# Fitting a minibinder to the KH domain of Era

A patch of greasy side chains with charged neighbors poses a double problem: a binder has to shield the hydrocarbon from water while leaving the charges with either solvent or a partner. The KH type-2 domain of the GTPase Era from Clostridium kluyveri presents such a site, its helices and strands rich in isoleucine, with lysine, glutamate and aspartate alongside.

Target sequence: LSKEVPHGIAVDILSMKKNSKGLYNIEATILCEKESHKGIIIGKKGAMLKKISTYAREDIEKFLDSKVYLEVWVKVKK

Starting minibinder, 73 residues: MTREERMAEARRRVRAFARGLEARRRRHPGLLSDEQFRQIKALALATKGPLVLVLLGLSDRSDFDELFREVRQ

This is the structural model for those sequences.
């Protein structure tokens, strides 16, 4: 059954690497159940995903007390 | 839905997600150290919160800060 608001969306952290300068490189994946959910999450011109990523990066920077480069991918679960 | 109803639903979804992470960790003992799990959980929650809010039609910084304060503890 389809839902108006996506359900069962997961977030996985694929990698977290700290380089010699103390900068964290973090890759996260948003896993959704349908291609239509992916489009909603990305939003027009990627604006939604950019907003999600910016808020996430800022919070992670506070948690790690370090500058963070965050990449967020959106994939449909198989 | 009103803003207040959307925030309440967001809290429920983020808390359920957090409980799901704990449950998965228990089903796979030894896969992650305690510190690795704490870090991964924090990073996942940092991404999940804004995701849930955007999906519920809320996108202001203040909405995210409110949610995060309430669900992180």
């Amino acid at each position: 059954l389809s839902k108006e608001v996506p359900h069962g969306i997961a977030v996985d952290i694929l990698s977290m690497k700290k380089n010699s300068k103390g900068l964290y490189n973090i890759e996260a994946t948003i896993l959704c159940e349908k291609e239509s959910h992916k489009g909603i999450i990305i939003g027009k011109k990627g604006a939604m995903l950019k907003k999600i990523s910016t808020y996430a990066r800022e919070d992670i920077e506070k948690f790690l007390d370090s500058k963070v480069y965050l990449e967020v991918w959106v994939k449909v679960k198989k | 839905m009103t803003r207040e109803e959307r925030m309440a639903e967001a809290r429920r979804r983020v808390r359920a997600f957090a409980r799901g992470l704990e449950a998965r960790r228990r089903r796979h003992p030894g896969l992650l150290s305690d510190e690795q799990f704490r870090q991964i959980k924090a990073l996942a929650l940092a991404t999940k919160g804004p995701l849930v809010l955007v999906l519920l039609g809320l996108s202001d910084r203040s909405d995210f800060d409110e949610l995060f304060r309430e669900v992180r503890q």

In the starting design, the binder's second helix lay along the hydrophobic patch. Its first helix reached the target's Pro6 and Val11, and its third sat by the target's Tyr55, Glu58 and Asp59. Each round made one substitution in the running best, initially this design. All structures and outcomes here came from computation, not from experiment.

## Round 1: Arg61 to Phe

Changing Arg61 to Phe put the binder far behind in the prediction. This third-helix arginine had formed a salt bridge with the target's Glu58, rested against its Tyr55 and made a backbone hydrogen bond to that tyrosine. Phenylalanine offers a packing surface but no charge, and the variant had no reliable modelled placement.

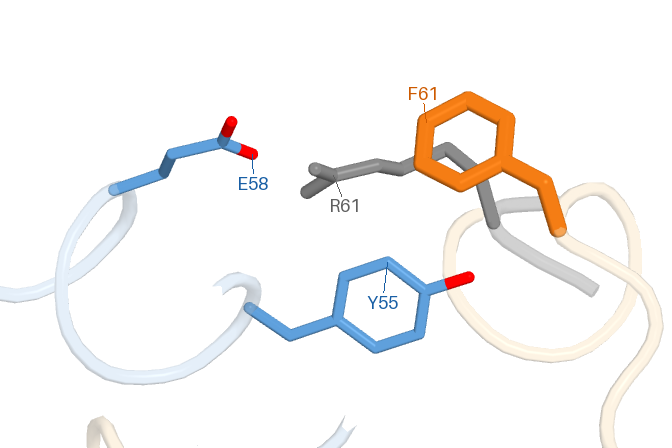
Arg61 to Phe overlaid on the earlier pose, with the old side chain gray, the new one orange, and target residues Tyr55 and Glu58 blue. These views use one predicted model apiece and draw its polar contacts as dashes; the description keeps to bonds found in a majority of the models.

## Round 2: Arg72 to Asp

Arg72 to Asp, in the binder's tail, underperformed heavily in silico. The arginine had paired with the target's Asp59, so the substitution plausibly turned attraction into repulsion. No trustworthy complex emerged to confirm this.

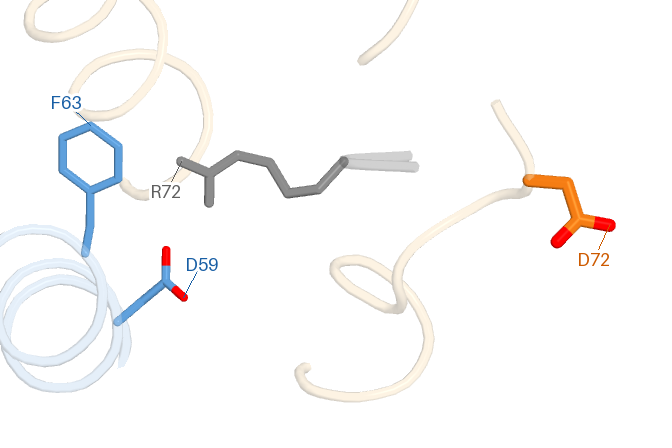
Arg72 to Asp superimposed on the earlier pose, beside target residues Asp59 and Phe63.

## Round 3: Arg61 to Gln

With Arg61 changed to Gln, the design came out far behind in the prediction, and its position on the target was uncertain. Glutamine can form hydrogen bonds, but it is shorter than arginine and neutral. Like phenylalanine, it could not have kept the salt bridge to the target's Glu58.

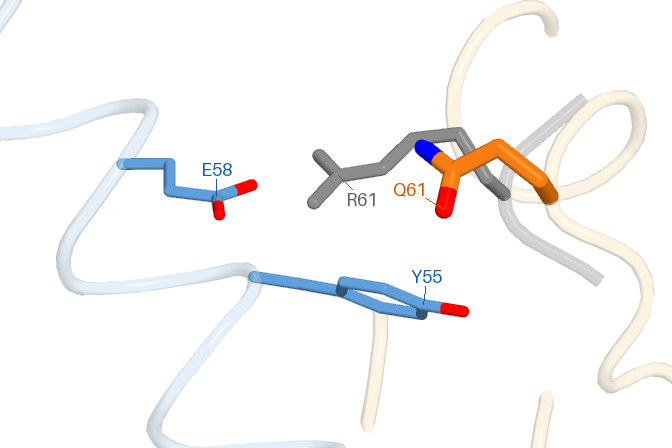
Arg61 to Gln placed on the earlier pose, with the target's Tyr55 and Glu58.

## Round 4: Asp60 to Glu

The loop substitution Asp60 to Glu underperformed by a wide margin in silico, giving no dependable bound structure. The aspartate had only grazed the target's Tyr55, and glutamate carries the same charge with one more methylene. The contacts did not explain so large a loss.

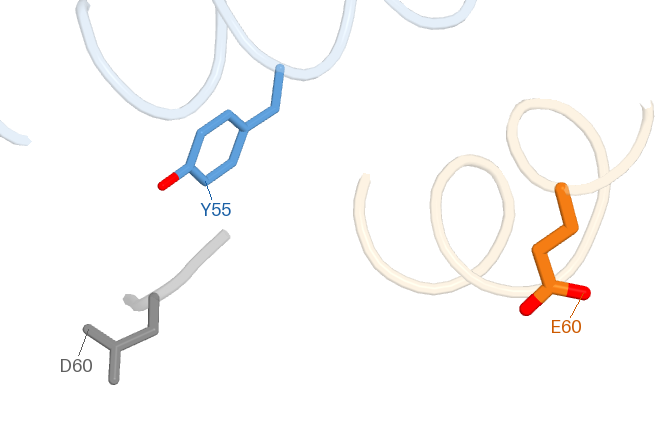
Asp60 to Glu overlaid on the earlier pose, near the target's Tyr55.

## Round 5: Leu43 to Trp

Leu43 to Trp fell far behind in the prediction. From the second helix, the leucine had nestled among the target's Ile13, Met16, Ile26, Ile60 and Phe63. The variant could not be placed with confidence, perhaps because a broad, rigid indole ring was too much for that hydrophobic pocket.

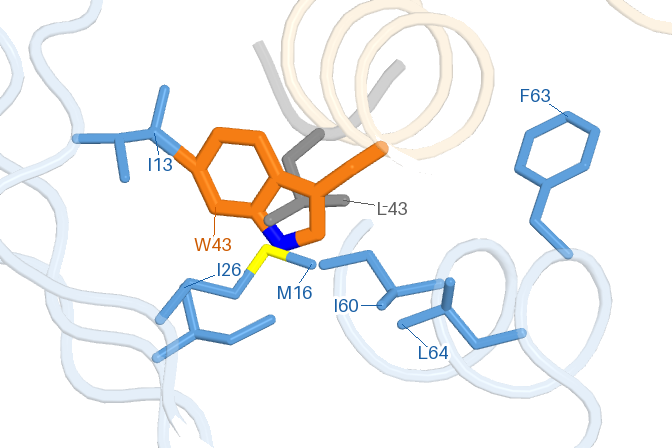
Leu43 to Trp among target residues Ile13, Met16, Ile26, Ile60, Phe63 and Leu64.

## Round 6: Arg61 to Asp

Switching Arg61 to Asp made the binder underperform severely in silico, with no convincing docked arrangement. An acid would have faced the target's Glu58 where the salt bridge had been. Aromatic, neutral polar and acidic replacements had all lost badly, suggesting a need for arginine's positive charge and reach.

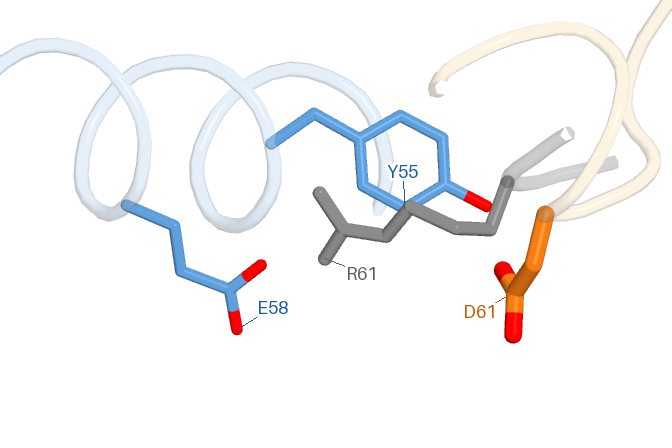
Arg61 to Asp mapped onto the earlier pose, alongside target residues Tyr55 and Glu58.

## Round 7: Arg13 to Trp

In the first helix, Arg13 to Trp came out a long way behind in the prediction. The arginine had hydrogen-bonded to the backbone of the target's Pro6. With the variant's binding mode unresolved, the cause was unclear, though tryptophan may have been too bulky here.

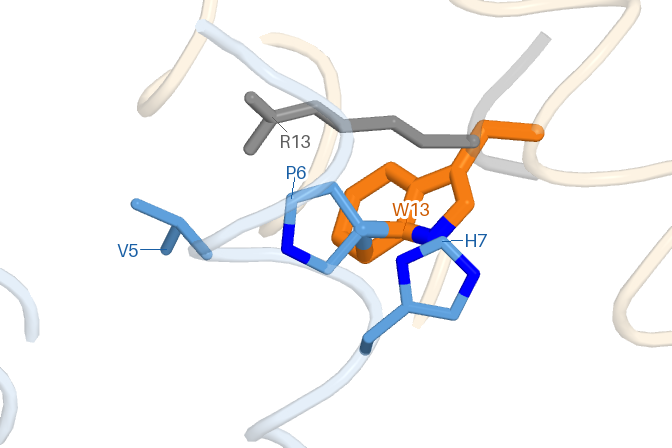
Arg13 to Trp next to the target's Val5, Pro6 and His7.

## Round 8: Leu43 to Val

Shortening Leu43 to Val gave a design that underperformed in silico. Valine still touched the target's Ile13, Ile26 and Ile60 but no longer reached Met16 or Phe63. Among other shifts, binder Gln39 gained a hydrogen bond to target Tyr24, while binder Phe17 lost target Val11.

Taken with the tryptophan result, this suggested a pocket sized for leucine. The starting design remained the running best.

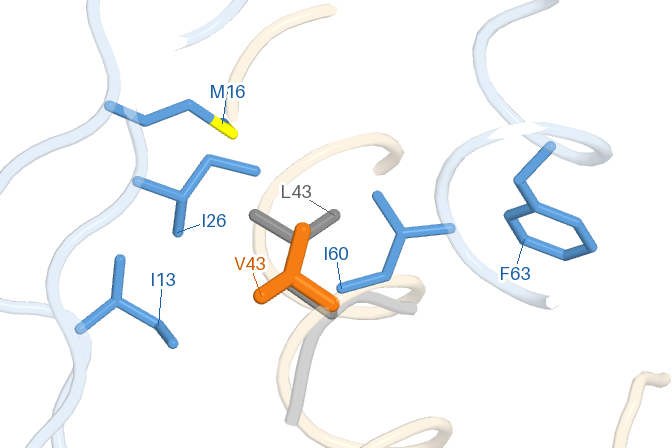
Leu43 to Val with target residues Ile13, Met16, Ile26, Ile60 and Phe63.

## Round 9: Thr47 to Ile

Thr47 to Ile greatly outperformed the starting design in silico and became the running best. Both residues reached from the second helix to the target's Val11 and Ile30, and elsewhere binder Arg38 picked up a contact with target Phe63.

Since position 47 kept its partners, the gain probably came from better-matched chemistry. Threonine's hydroxyl gives up water when buried against hydrocarbon and gets no hydrogen bond from it in return. Isoleucine is similarly branched but wholly nonpolar.

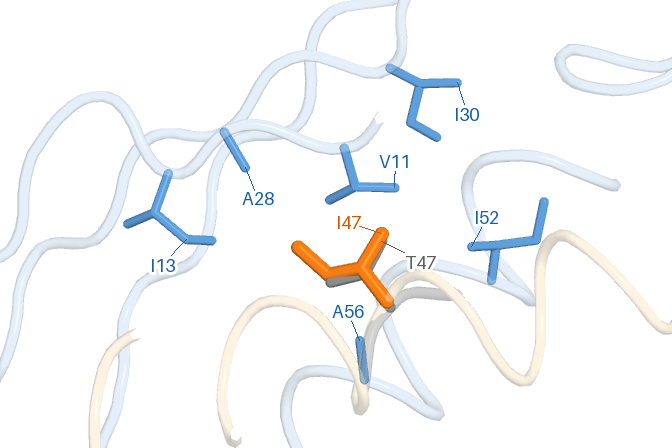
Thr47 to Ile amid the target's Val11, Ile13, Ala28, Ile30, Ile52 and Ala56.

## Round 10: Gln39 to Tyr

Added to the Ile47 design, Gln39 to Tyr came out behind in the prediction and was dropped. This second-helix glutamine had lain against the target's Met16 and Phe63, whereas tyrosine met Phe63 and Leu64. The binder's Arg38 and Leu43 both lost touch with target Phe63, so the ring may have made its contacts at its neighbors' expense.

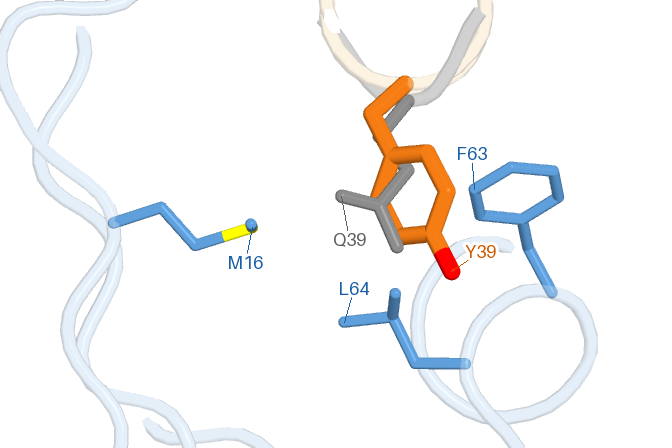
Gln39 to Tyr beside target residues Met16, Phe63 and Leu64.

## Round 11: Leu51 to Tyr

Leu51 to Tyr, farther along the second helix, underperformed the running best in silico. Leucine had contacted the target's Ile9, Ile30 and Ile41, and tyrosine lost Ile9. New contacts from binder Ser59 to target Met48 and Lys51 did not rescue the design. A large ring with a polar tip probably fitted this aliphatic cluster poorly.

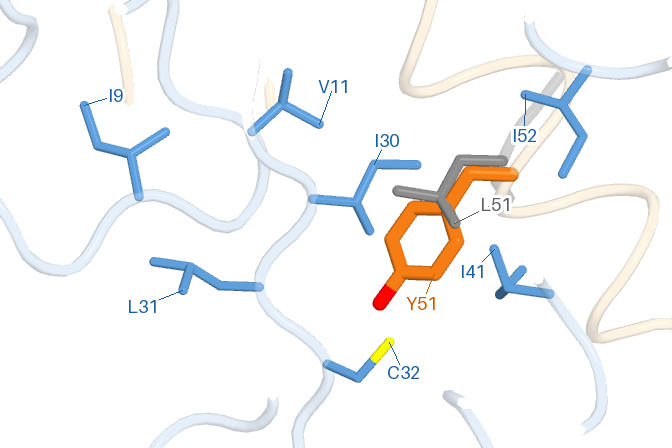
Leu51 to Tyr with surrounding target residues, including Ile9, Ile30, Ile41 and Ile52.

## Round 12: Ser59 to Asp

Changing Ser59 to Asp left the design about level in the prediction, so serine stayed. The new loop residue retained a backbone hydrogen bond to the target's Tyr55 and added packing and a salt bridge with its Lys51. The ion pair may only have repaid the cost of drawing its charges away from water.

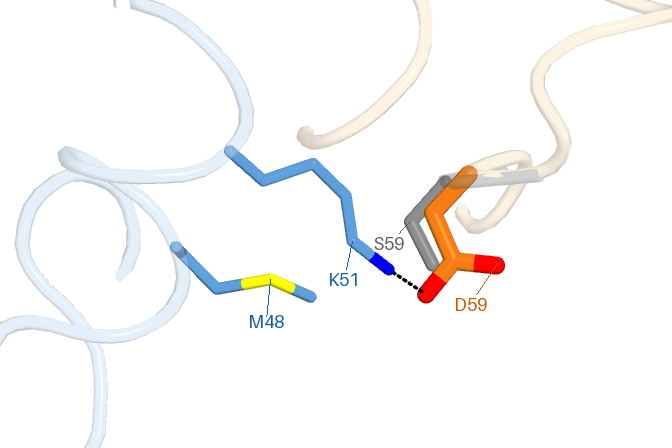
Ser59 to Asp near the target's Met48 and Lys51.

## Round 13: Leu51 to Gln

Leu51 to Gln landed far behind the running best in the prediction and yielded no credible bound pose. Glutamine is close to leucine in size, which pointed to polarity as the problem. Its amide would have found few hydrogen-bond partners among the target's Ile9, Ile30 and Ile41.

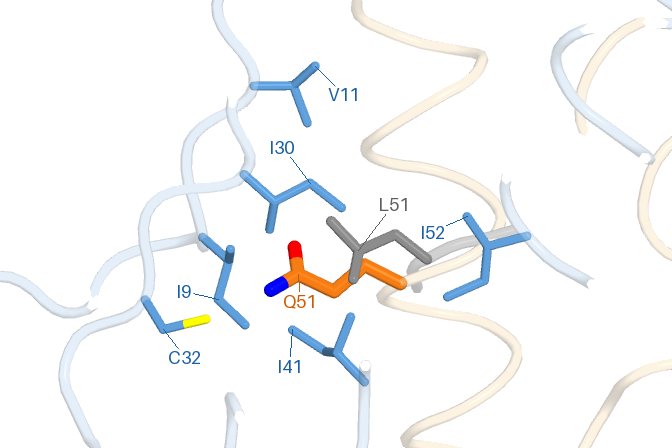
Leu51 to Gln superimposed on the earlier pose, with target residues including Ile9, Ile30 and Ile41.

## Round 14: Ala44 to Lys

Ala44 to Lys came out ahead in the prediction and joined Ile47 in the running best. The second-helix alanine had touched only the target's Ile13, while lysine reached Val11 as well, although binder Leu43 lost contact with target Met16. Lysine's charge sits at the end of a long hydrocarbon stem, and that stem likely helped by covering more of the target's strand.

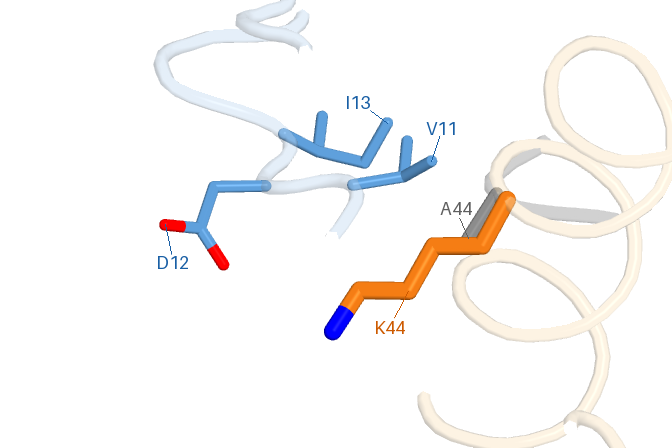
Ala44 to Lys alongside target residues Val11, Asp12 and Ile13.

## Round 15: Leu51 to Val

With Leu51 changed to Val, the binder outperformed the running best in silico, and the substitution was carried forward. Valine kept the target's Ile30 and Ile41 and traded Ile9 for Ile52. Binder Lys44 gained a hydrogen bond to the backbone of target Val11, and binder Val54 and Leu55 reached target Ile40 and His37, respectively. In exchange, binder Lys48 left target Val11, and binder Ser59 lost a hydrogen bond to target Lys51.

A smaller nonpolar residue may have let the helix settle more snugly, consistent with the losses for bulky tyrosine and polar glutamine.

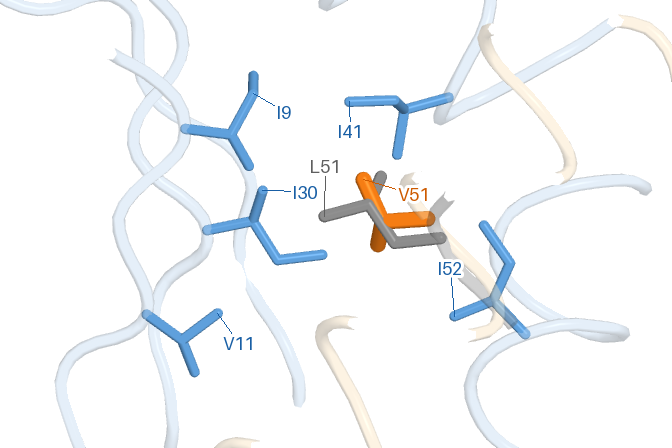
Leu51 to Val among the target's Ile9, Val11, Ile30, Ile41 and Ile52.

## Round 16: Asp65 to Glu

Asp65 to Glu, in the third helix, made little difference in silico and was not kept. Aspartate's hydrogen bond to the target's Tyr55 disappeared, and glutamate found no lasting partner, while binder Arg13 gained a contact with target His7. The lost bond was apparently either minor or offset.

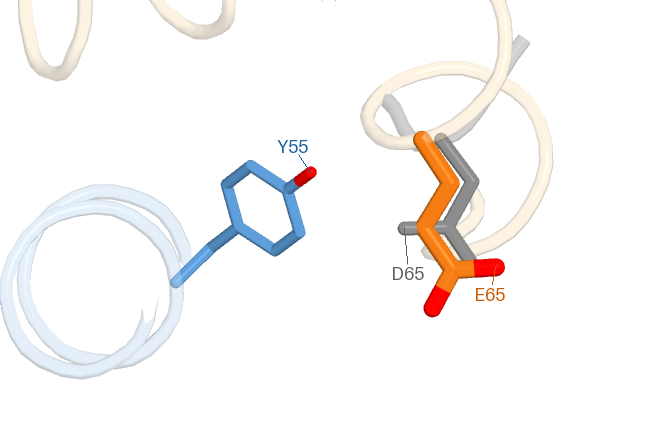
Asp65 to Glu beside the target's Tyr55.

## Round 17: Arg13 to Val

Arg13 to Val roughly tied with the running best in the prediction, and arginine was retained. In this background the arginine had no persistent hold on the target, and valine rested against the target's Pro6 without clear benefit. That fitted the idea that bulk had been tryptophan's problem, although the two were tried in different designs.

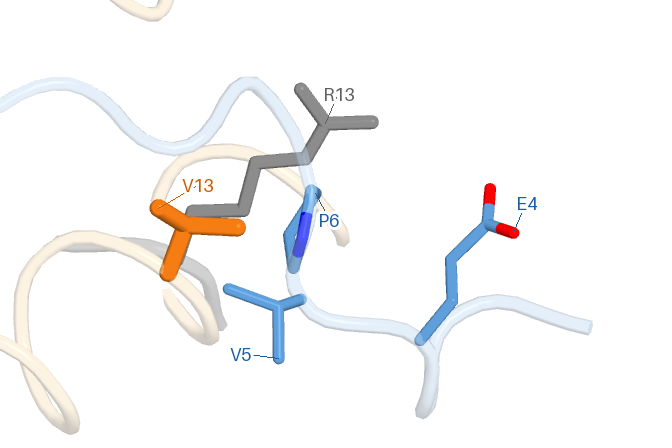
Arg13 to Val near target residues Glu4, Val5 and Pro6.

## Round 18: Ile40 to Ala

Trimming Ile40 to Ala left performance in silico about the same, and the running best stood. This second-helix position lost its contact with the target's Ile13, and binder Lys44 lost its hydrogen bond to target Val11, while binder Arg13 met target His7. Ile40 may have been dispensable because the binder's Leu43 and Lys44 also covered target Ile13.

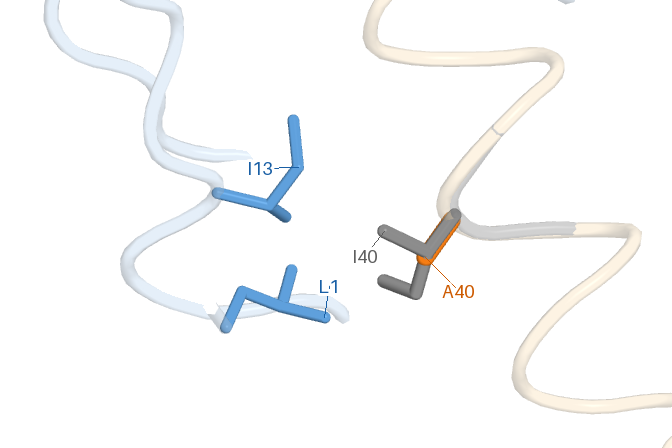
Ile40 to Ala with the target's Leu1 and Ile13.

## The overall best and what this target favors

The best design of the series combined Thr47 to Ile, Ala44 to Lys and Leu51 to Val. It came out far ahead of the start in the prediction, with a confidently modelled interface.

Final sequence: MTREERMAEARRRVRAFARGLEARRRRHPGLLSDEQFRQIKALKLAIKGPVVLVLLGLSDRSDFDELFREVRQ

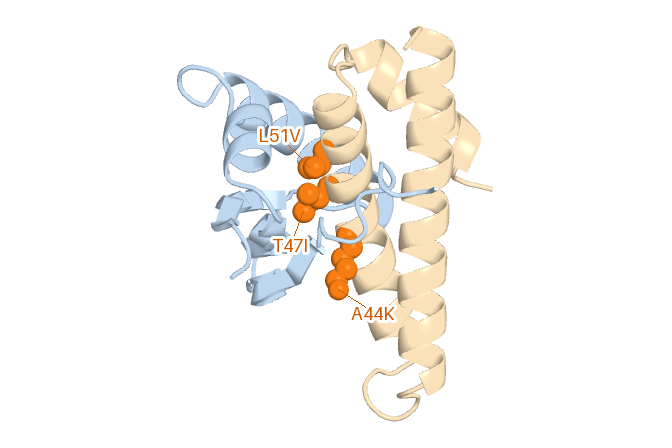
The whole final complex, with the target pale blue, the binder pale orange, and side chains that differ from the start shown as orange spheres.

The predictions favored a second helix with nonpolar side chains of just the right size: leucine at 43 against the target's Ile13, Ile26 and Ile60, isoleucine at 47 against its Val11 and Ile30, and valine at 51 against its Ile30, Ile41 and Ile52. Beside these, lysine at binder position 44 did better than alanine along the target's strand.

Outside that core, they favored arginines at binder positions 61 and 72, facing the target's Glu58 and Asp59, and aspartate over glutamate at binder position 60 for reasons that remained unclear. Binder positions 13, 40, 59 and 65 each tolerated a substitution without benefit.

The changes to avoid, by these predictions, were large aromatic rings at binder positions 13, 39, 43 and 51, polar groups at 47 and 51, a shorter side chain at 43, and the loss or reversal of the positive charges facing the target's acids.